A lysine ringed by binder side chains is the most distinctive residue of this largely helical site on a GntR family transcriptional regulator from Caldicellulosiruptor. The binder is a nanobody, and residues are numbered sequentially along each chain. All structures and effects on binding described here are computed rather than measured.

Target sequence: MIEFNPNVPIYLQVLEYLKKQIISGKIRPGEKLPSVREMAQKFNINPNTAQRVFQELEREGLSKTERGIGNFVTSDTKLIHDLKEKMAEKIIEDFILAMKEIGYDQQEILNLLNEKLNGEE

Starting nanobody: QVQLQESGGGLVQAGGSLRLSCAASGSNFSTRDYGWYRQAPGKEREFVATITDDGDTYYADSVKGRFTISRDNAKNTVYLQMNSLKPEDTAVYYCAVGSLFFFLLFGGRFYWGQGTQVTVSS

This is the structural model for those sequences.
């Protein structure tokens, strides 16, 4: 269950959550998405908010509406892969900013990452 | 380090317009996401708009259709064009750098400017 930040529009929070599910593969390419009503119930949100989420997904090319059938995640696996790479880049950029704020330089960041990744278990 | 400096605030009559600017320092402007947030006295800082590195824009419902966020990569500057201003738009407006995706889903944070005051008189 998503705990919503009260200072960010709910539709954006649901949108970013669904993007995460799509890029991680928990929602697969070509998969049928819940109806507006089902989405609203799942996230405990207003149906108008759920409709806004679907509109934004479609505008970004991540879903398509098949009239009389429903909404589907794109089958364009290249688009999904490109989204995953872009989101990974943004996570890395924010991480680097945070590390530099506490005084790490580029080489120190690389060294620490290497240590943590090799010691992960 | 990233530094953000907002400008363009002031006093304006309801129905008027203002354009806010956010000058960003740093060599990575074109690859970063930026946003505008606002904080009225006694309230929490709230989302206004965001623009991604690719130029995609998102708005709070209360400002959609009236406000436009934009960026100029050559000038390392983010703008907020505010039209049809209302007294409830009165707030300190803060520029932010950071990914909304990372903030919302992974406990990331934004880096903030010092803010610029916007006052809309009725």
């Amino acid at each position: 269950m998503i705990e919503f930040n009260p200072n960010v529009p709910i539709y954006l929070q649901v949108l970013e959550y669904l993007k995460k599910q799509i890029i991680s593969g928990k929602i697969r390419p070509g998969e049928k998405l819940p109806s507006v009503r089902e989405m609203a119930q799942k996230f405990n949100i207003n149906p108008n908010t759920a409709q806004r989420v679907f509109q934004e997904l479609e505008r970004e090319g991540l879903s398509k509406t098949e009239r009389g059938i429903g909404n589907f995640v794109t089958s364009d696996t290249k688009l999904i892969h490109d989204l995953k790479e872009k989101m990974a880049e943004k996570i890395i950029e924010d991480f680097i900013l945070a590390m530099k704020e506490i005084g790490y330089d580029q080489q120190e960041i690389l060294n620490l990452l290497n240590e943590k990744l090799n010691g992960e278990e | 380090q990233v530094q953000l400096q907002e400008s363009g605030g002031g006093l304006v009559q309801a129905g008027g317009s203002l354009r806010l600017s956010c000058a960003a320092s740093g060599s990575n402007f074109s690859t970063r996401d930026y946003g505008w947030y606002r904080q009225a006295p006694g309230k929490e800082r709230e989302f206004v708009a965001t623009i991604t590195d690719d130029g995609d824009t998102y708005y709070a419902d209360s400002v959609k259709g009236r406000f436009t966020i934009s960026r100029d990569n050559a000038k390392n500057t983010v703008y907020l064009q505010m039209n049809s201003l209302k007294p409830e738009d009165t707030a300190v407006y803060y520029c932010a750098v950071g990914s909304l995706f990372f903030f919302l889903l992974f406990g990331g944070r934004f880096y903030w400017g010092q803010g610029t005051q916007v006052t809309v008189s009725s």

That lysine is target Lys90, which begins in salt bridges with binder Asp33 and Asp53. The binder's hydrophobic CDR3 loop lies across the target's helices, around Glu16, Lys20, Met87 and Ile91. CDR2 and the framework reach target Asn7, Leu12 and Glu60.

## Trial 1: neighbouring phenylalanines

Changing phenylalanine 101 to alanine and phenylalanine 102 to isoleucine is predicted to boost binding, and both CDR3 edits carry forward. Binder Ala101 keeps its contact with target Glu16 but gives up Lys20, Met87 and Ile91. Binder Ile102 holds target Ile91 and Asp94 and adds Lys90. Nearby, binder Leu105 picks up target Met87, and the backbone hydrogen bond to target Asp94 passes from binder Ser99 to Arg109. Smaller side chains may let the loop settle better, though neither edit is tested alone.

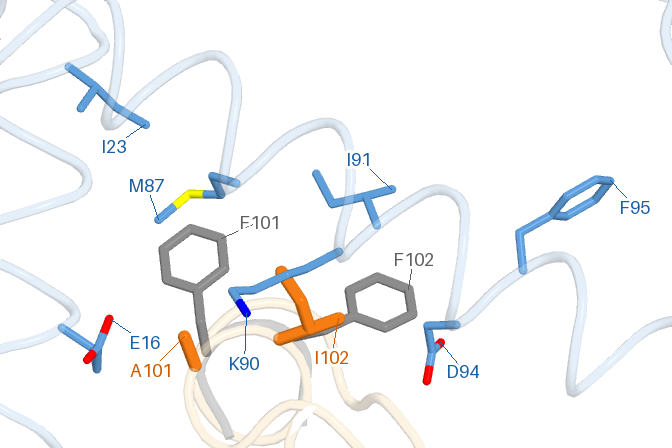
Phenylalanine 101 to alanine and phenylalanine 102 to isoleucine, with old side chains gray, new ones orange and target residues, including Glu16, Ile91 and Asp94, blue. Dashes in these pictures mark polar contacts in a single prediction; the discussion ignores those that don't recur across predictions.

## Trial 2: positions 52 and 101

With threonine 52 to glutamine in CDR2 and alanine 101 to arginine, predicted affinity is much lower than for the best design so far. Binder Arg101 forms a salt bridge with target Glu16 but also approaches the like charge of Lys19, and binder Arg109 loses its bond to target Asp94. Position 52 still only grazes target Lys90. The arginine's bulk and repulsion may outweigh its new pairing.

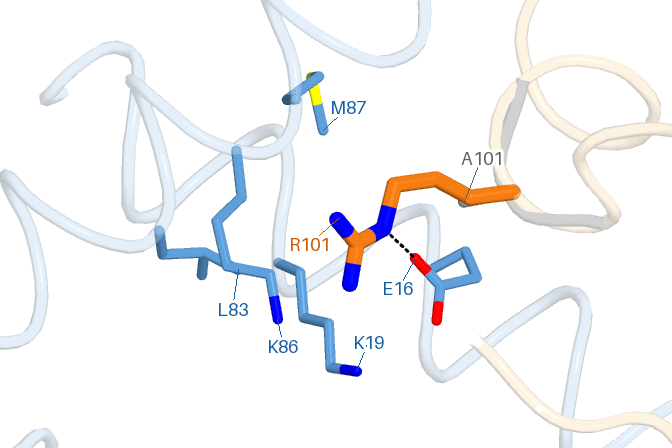
Alanine 101 to arginine, beside target Glu16, Lys19 and Met87.

## Trial 3: positions 58 and 105

Tyrosine 58 to phenylalanine in CDR2 and leucine 105 to isoleucine in CDR3 make predicted binding much weaker. Binder Tyr58 rests against target Leu12, Leu15 and Glu60 and hydrogen bonds to that glutamate, whereas phenylalanine retains only Leu12. Binder Ile105 keeps the leucine's partners, though Arg109 loses its bond to target Asp94. The missing hydroxyl is a plausible cause, but it is not isolated.

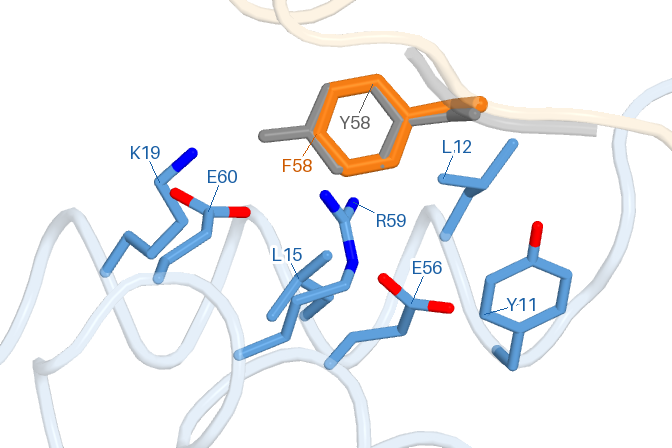
Tyrosine 58 to phenylalanine, with target Leu12, Leu15 and Glu60.

## Trial 4: edits in every CDR

This trial combines threonine 31 to serine, threonine 52 to leucine, tyrosine 58 to phenylalanine and isoleucine 102 to phenylalanine, and computed binding goes down sharply. Binder Phe58 again lets go of target Leu15 and Glu60. Binder Phe102 loses target Lys90, and the backbone bond to target Asp94 returns from binder Arg109 to Ser99. Positions 31 and 52 have little contact either way, so suspicion falls on the phenylalanines.

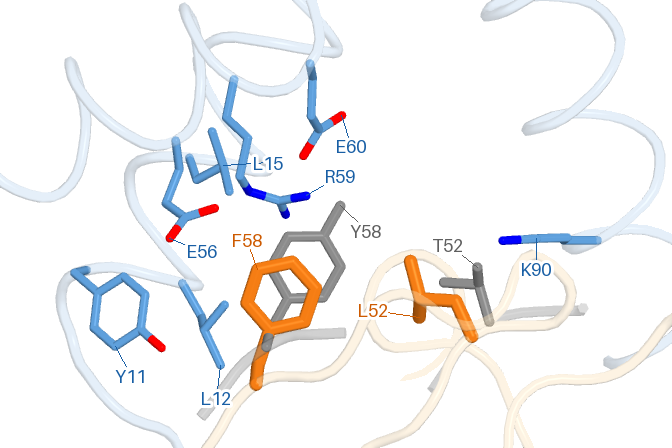
Tyrosine 58 to phenylalanine and threonine 52 to leucine, with target Leu12, Glu60 and Lys90.

## Trial 5: positions 31 and 56

Predicted affinity is higher after threonine 31 to asparagine in CDR1 and aspartate 56 to leucine in CDR2, making this the best design so far. Binder Leu56 lies against target Glu60, where the aspartate had no lasting contact. Position 31 loses its faint touch on target Glu93, and binder Asp53 its salt bridge with target Lys86. Replacing a negative charge near a glutamate with a side chain that can cover its carbon stem may explain the gain.

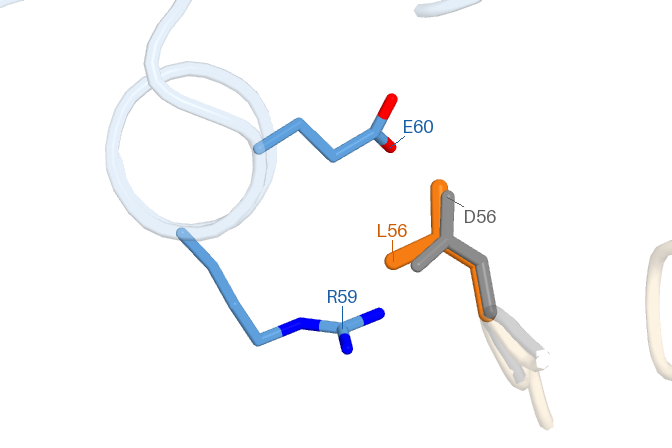
Aspartate 56 to leucine, next to target Arg59 and Glu60.

## Trial 6: positions 103 and 108

Phenylalanine 103 to tyrosine and glycine 108 to asparagine, both in CDR3, are predicted to diminish binding greatly. Binder Tyr103 turns a glancing contact with target Asn5 into a hydrogen bond, while position 108 still just brushes target Asp94. However, binder Ile102 and Arg109 both lose their hold on that aspartate. Glycine allows backbone shapes that other residues resist, so replacing it may shift the loop.

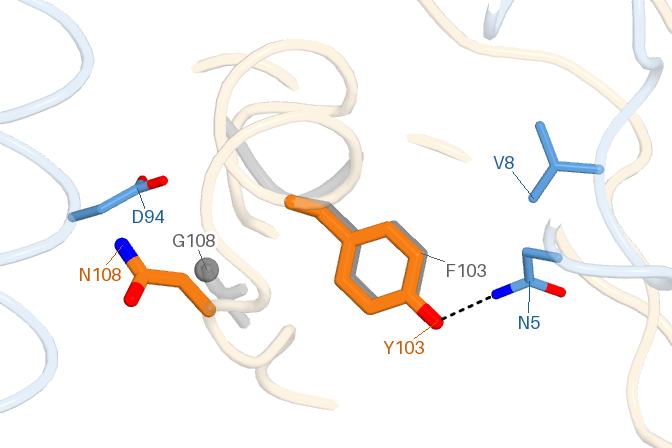
Phenylalanine 103 to tyrosine and glycine 108 to asparagine, with target Asn5, Val8 and Asp94.

## Trial 7: positions 52 and 102

After threonine 52 to valine and isoleucine 102 to arginine, predicted binding is far weaker. Binder Arg102 reaches target Glu101 for a salt bridge but abandons Lys90 and Ile91, and binder Ala101 and Leu105 come away from target Glu16. The contact at position 52 stays marginal. The new charge pair seems a poor exchange for close packing along CDR3.

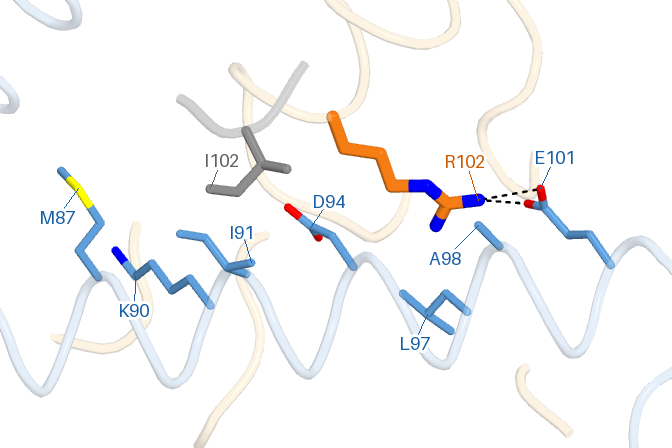
Isoleucine 102 to arginine, among target Lys90, Ile91, Asp94 and Glu101.

## Trial 8: positions 32, 57, 99 and 104

The edits are arginine 32 to aspartate, threonine 57 to tyrosine, serine 99 to aspartate and leucine 104 to glutamine, and computed binding goes down steeply. The variant cannot be placed reliably on the target, so only the old contacts offer clues. Binder Arg32 pairs with target Glu93, which an aspartate could repel. Binder Leu104 covers target Val8 and Gln13, a job that may suit polar glutamine less well.

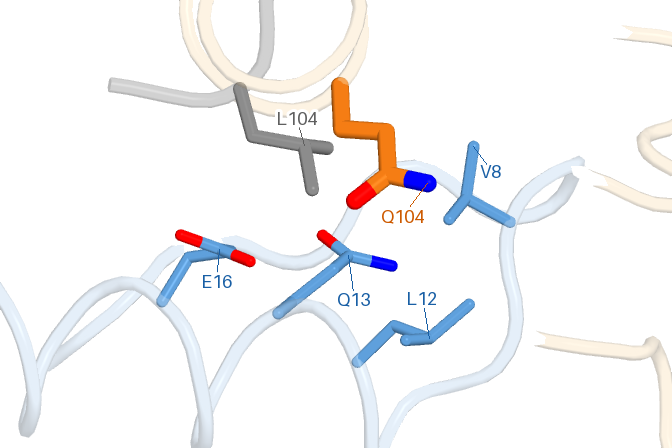
Leucine 104 to glutamine, with the variant superimposed on the earlier design's pose near target Val8, Leu12, Gln13 and Glu16.

## Trial 9: positions 31, 52, 104 and 110

With asparagine 31 to threonine, threonine 52 to glutamate, leucine 104 to isoleucine and phenylalanine 110 to leucine, computed binding goes up, and all are kept. Binder Glu52 forms salt bridges with target Lys86 and Lys90, despite sitting near the negative charge of target Glu16. Binder Ile104 retains target Val8 and Gln13 and adds Leu12 and Glu16. Positions 31 and 110 make little or no contact, so the charge pairing and broader packing are the likeliest contributors, in unknown shares.

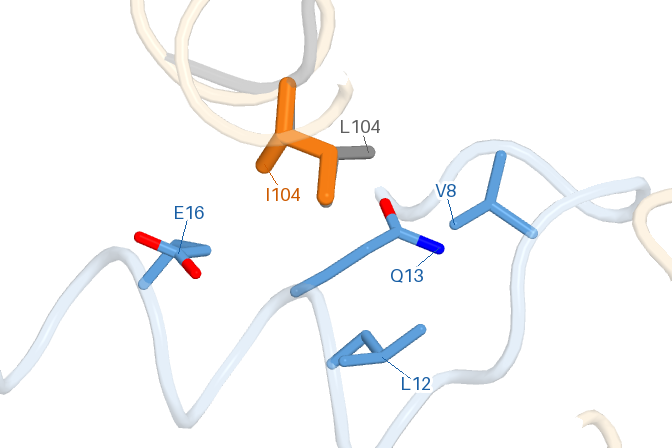
Leucine 104 to isoleucine, against target Val8, Leu12, Gln13 and Glu16.

## Trial 10: positions 57, 59, 99 and 104

Threonine 57 to valine, tyrosine 59 to leucine, serine 99 to aspartate and isoleucine 104 to leucine leave predicted affinity much lower. Binder positions 57 and 59 keep their backbone bonds to target Arg59 and Tyr11. Binder Asp99 gains a salt bridge with target Lys90, but Glu52 loses its own, and binder Arg32 no longer pairs with target Glu93. Binder Leu104 withdraws from target Leu12 and Glu16. The lysine appears merely to swap partners while packing is lost.

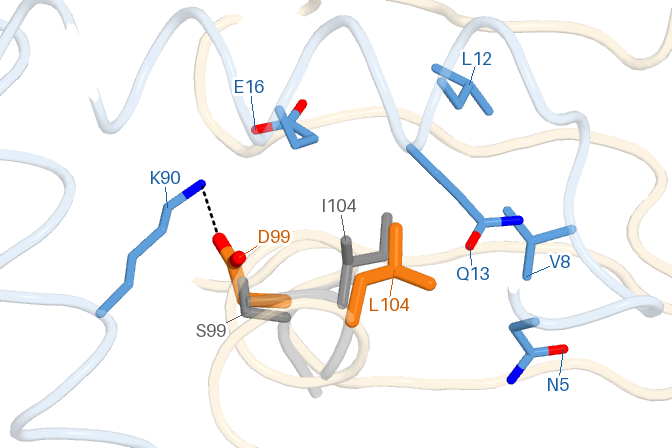
Isoleucine 104 to leucine and serine 99 to aspartate, with target Val8, Leu12, Glu16 and Lys90.

## Trial 11: positions 105 and 111

Changing leucine 105 to aspartate and tyrosine 111 to phenylalanine is predicted to diminish binding severely. Binder Asp105 trades packing against target Glu16, Lys20 and Met87 for a salt bridge with Lys20. Binder Tyr111, at the end of CDR3, lies on target Leu97 and hydrogen bonds to Glu101, but phenylalanine holds neither. Both the lost nonpolar surface and the lost hydroxyl could matter.

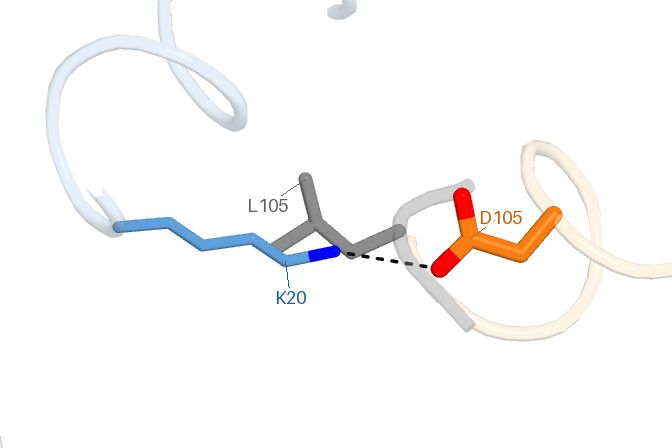
Leucine 105 to aspartate beside target Lys20, with the old binder superimposed on the new pose.

## Trial 12: positions 59 and 109

Tyrosine 59 to glutamate and arginine 109 to tyrosine give weaker predicted binding. Binder Glu59 keeps the backbone bond to target Tyr11 and adds one to Arg52. Binder Tyr109 loses the arginine's backbone bond to target Asp94 and its salt bridge with Glu101, and binder Tyr111 stops hydrogen bonding to that glutamate. Removing a positive charge from this acidic patch probably accounts for the decline.

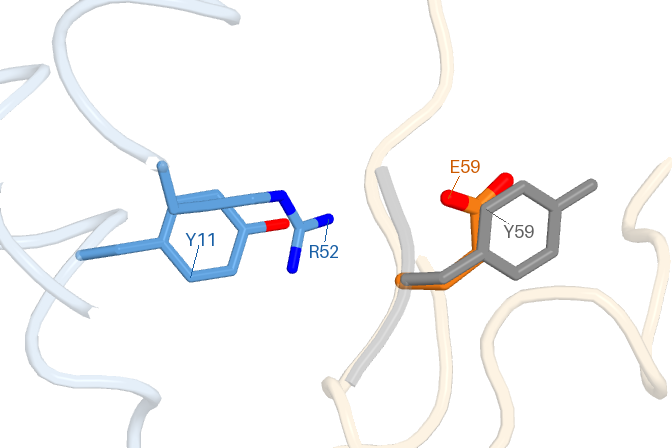
Tyrosine 59 to glutamate, with target Tyr11 and Arg52.

## Trial 13: positions 59, 101, 105 and 111

When tyrosine 59 to asparagine joins alanine 101 to aspartate, leucine 105 to tryptophan and tyrosine 111 to methionine, predicted affinity is far lower. The modelled complex is too uncertain to supply new contacts. Judging from the old ones, binder Asp101 would face the like charge of target Glu16, and tryptophan might crowd the space by target Lys20 and Met87.

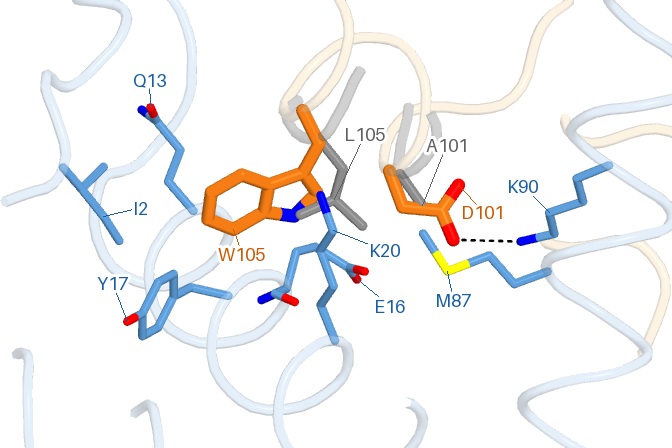
Leucine 105 to tryptophan and alanine 101 to aspartate, near target Glu16, Lys20 and Met87.

## Trial 14: positions 58, 104, 105 and 109

Tyrosine 58 to asparagine, isoleucine 104 to threonine, leucine 105 to phenylalanine and arginine 109 to phenylalanine send computed binding down a long way. Again no dependable binding geometry emerges. Every replaced residue is well engaged in the best design so far, where binder Tyr58 hydrogen bonds to target Lys19 as well as Glu60. The loss cannot be assigned to any one edit.

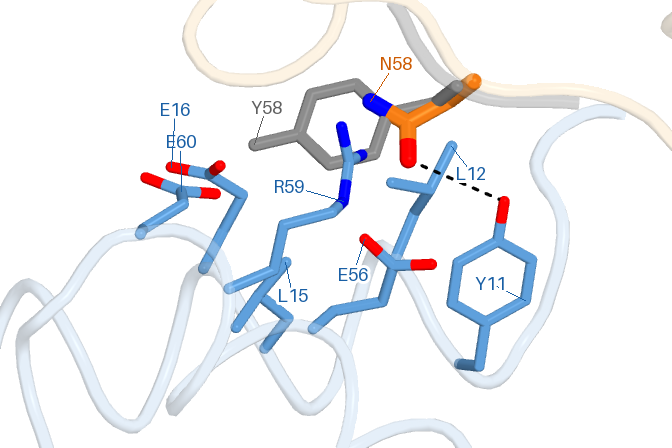
Tyrosine 58 to asparagine, with target Leu12, Leu15 and Glu60.

## Trial 15: positions 103 and 105

With phenylalanine 103 to alanine and leucine 105 to tyrosine, predicted binding is much weaker. Position 103 sheds only faint contacts with target Asn5 and Val8. Binder Tyr105 leaves target Lys20 and Met87 for Tyr17 and a hydrogen bond to the Gln13 backbone, while binder Ile104 loses target Leu12 and Glu16. The ring may fit the leucine's place poorly and unsettle its neighbour.

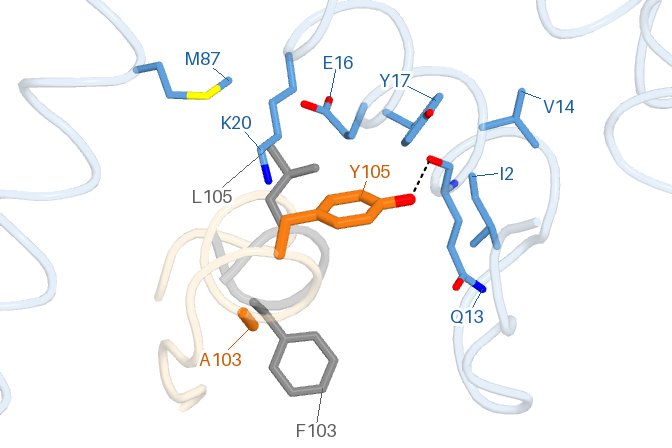
Leucine 105 to tyrosine and phenylalanine 103 to alanine, with target Gln13, Tyr17, Lys20 and Met87.

## Trial 16: positions 102 and 108

Isoleucine 102 to glutamate and glycine 108 to arginine are predicted to diminish binding greatly. Binder Glu102 still meets target Ile91, but loses its packing against Lys90 and Asp94 and brings a negative charge close to the latter. Binder Arg108 only skims target Ile91, Asp94 and Phe95. Together with trial 7, this suggests that neither charge suits position 102.

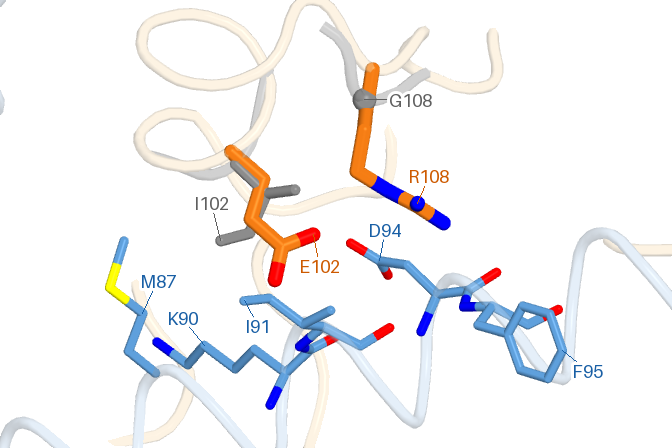
Isoleucine 102 to glutamate and glycine 108 to arginine, around target Lys90, Ile91, Asp94 and Phe95.

## The final design

The design from trial 9 is the best overall, with a confidently modelled interface and much higher predicted affinity than the start. It carries threonine 52 to glutamate, aspartate 56 to leucine, phenylalanine 101 to alanine, phenylalanine 102 to isoleucine, leucine 104 to isoleucine and phenylalanine 110 to leucine.

Final nanobody: QVQLQESGGGLVQAGGSLRLSCAASGSNFSTRDYGWYRQAPGKEREFVATIEDDGLTYYADSVKGRFTISRDNAKNTVYLQMNSLKPEDTAVYYCAVGSLAIFILFGGRLYWGQGTQVTVSS

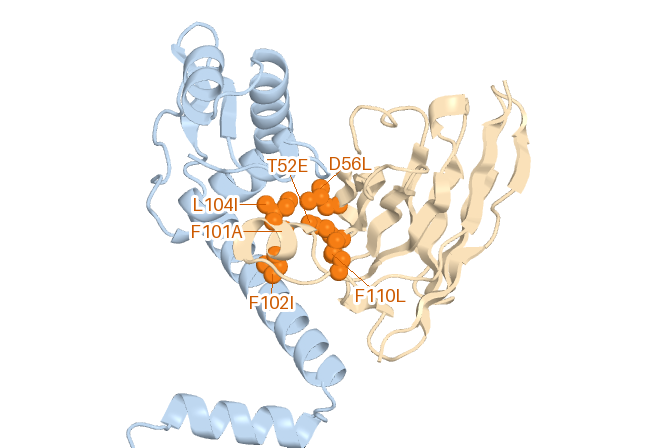
The whole final complex, with the target pale blue, the binder pale orange and side chains that differ from the start as orange spheres.

## What this target wants

Because every trial combines edits, preferences at single positions are inferences. The predictions favor a compact aliphatic core in CDR3: alanine at 101 against target Glu16, isoleucine at 102 against Ile91, isoleucine at 104 against Val8 and Leu12, and leucine at 105 against Lys20 and Met87.

Around that core, they favor matched polar groups. Binder Asp33, Glu52 and Asp54 meet the target's Lys86 and Lys90 patch, while binder Arg32 and Arg109 pair with target Glu93 and Glu101. Tyrosines at binder positions 58 and 111 offer both packing and hydrogen bonds to target Glu60 and Glu101. Leucine at 56 and glycine at 108 also appear worth keeping.

The predictions argue against charged or aromatic side chains at binder positions 101, 102 and 105, and against removing the hydroxyls of Tyr58 and Tyr111. They also disfavor new salt bridges or hydrogen bonds that come at the cost of CDR3's packing or the backbone bond from binder Arg109 to target Asp94.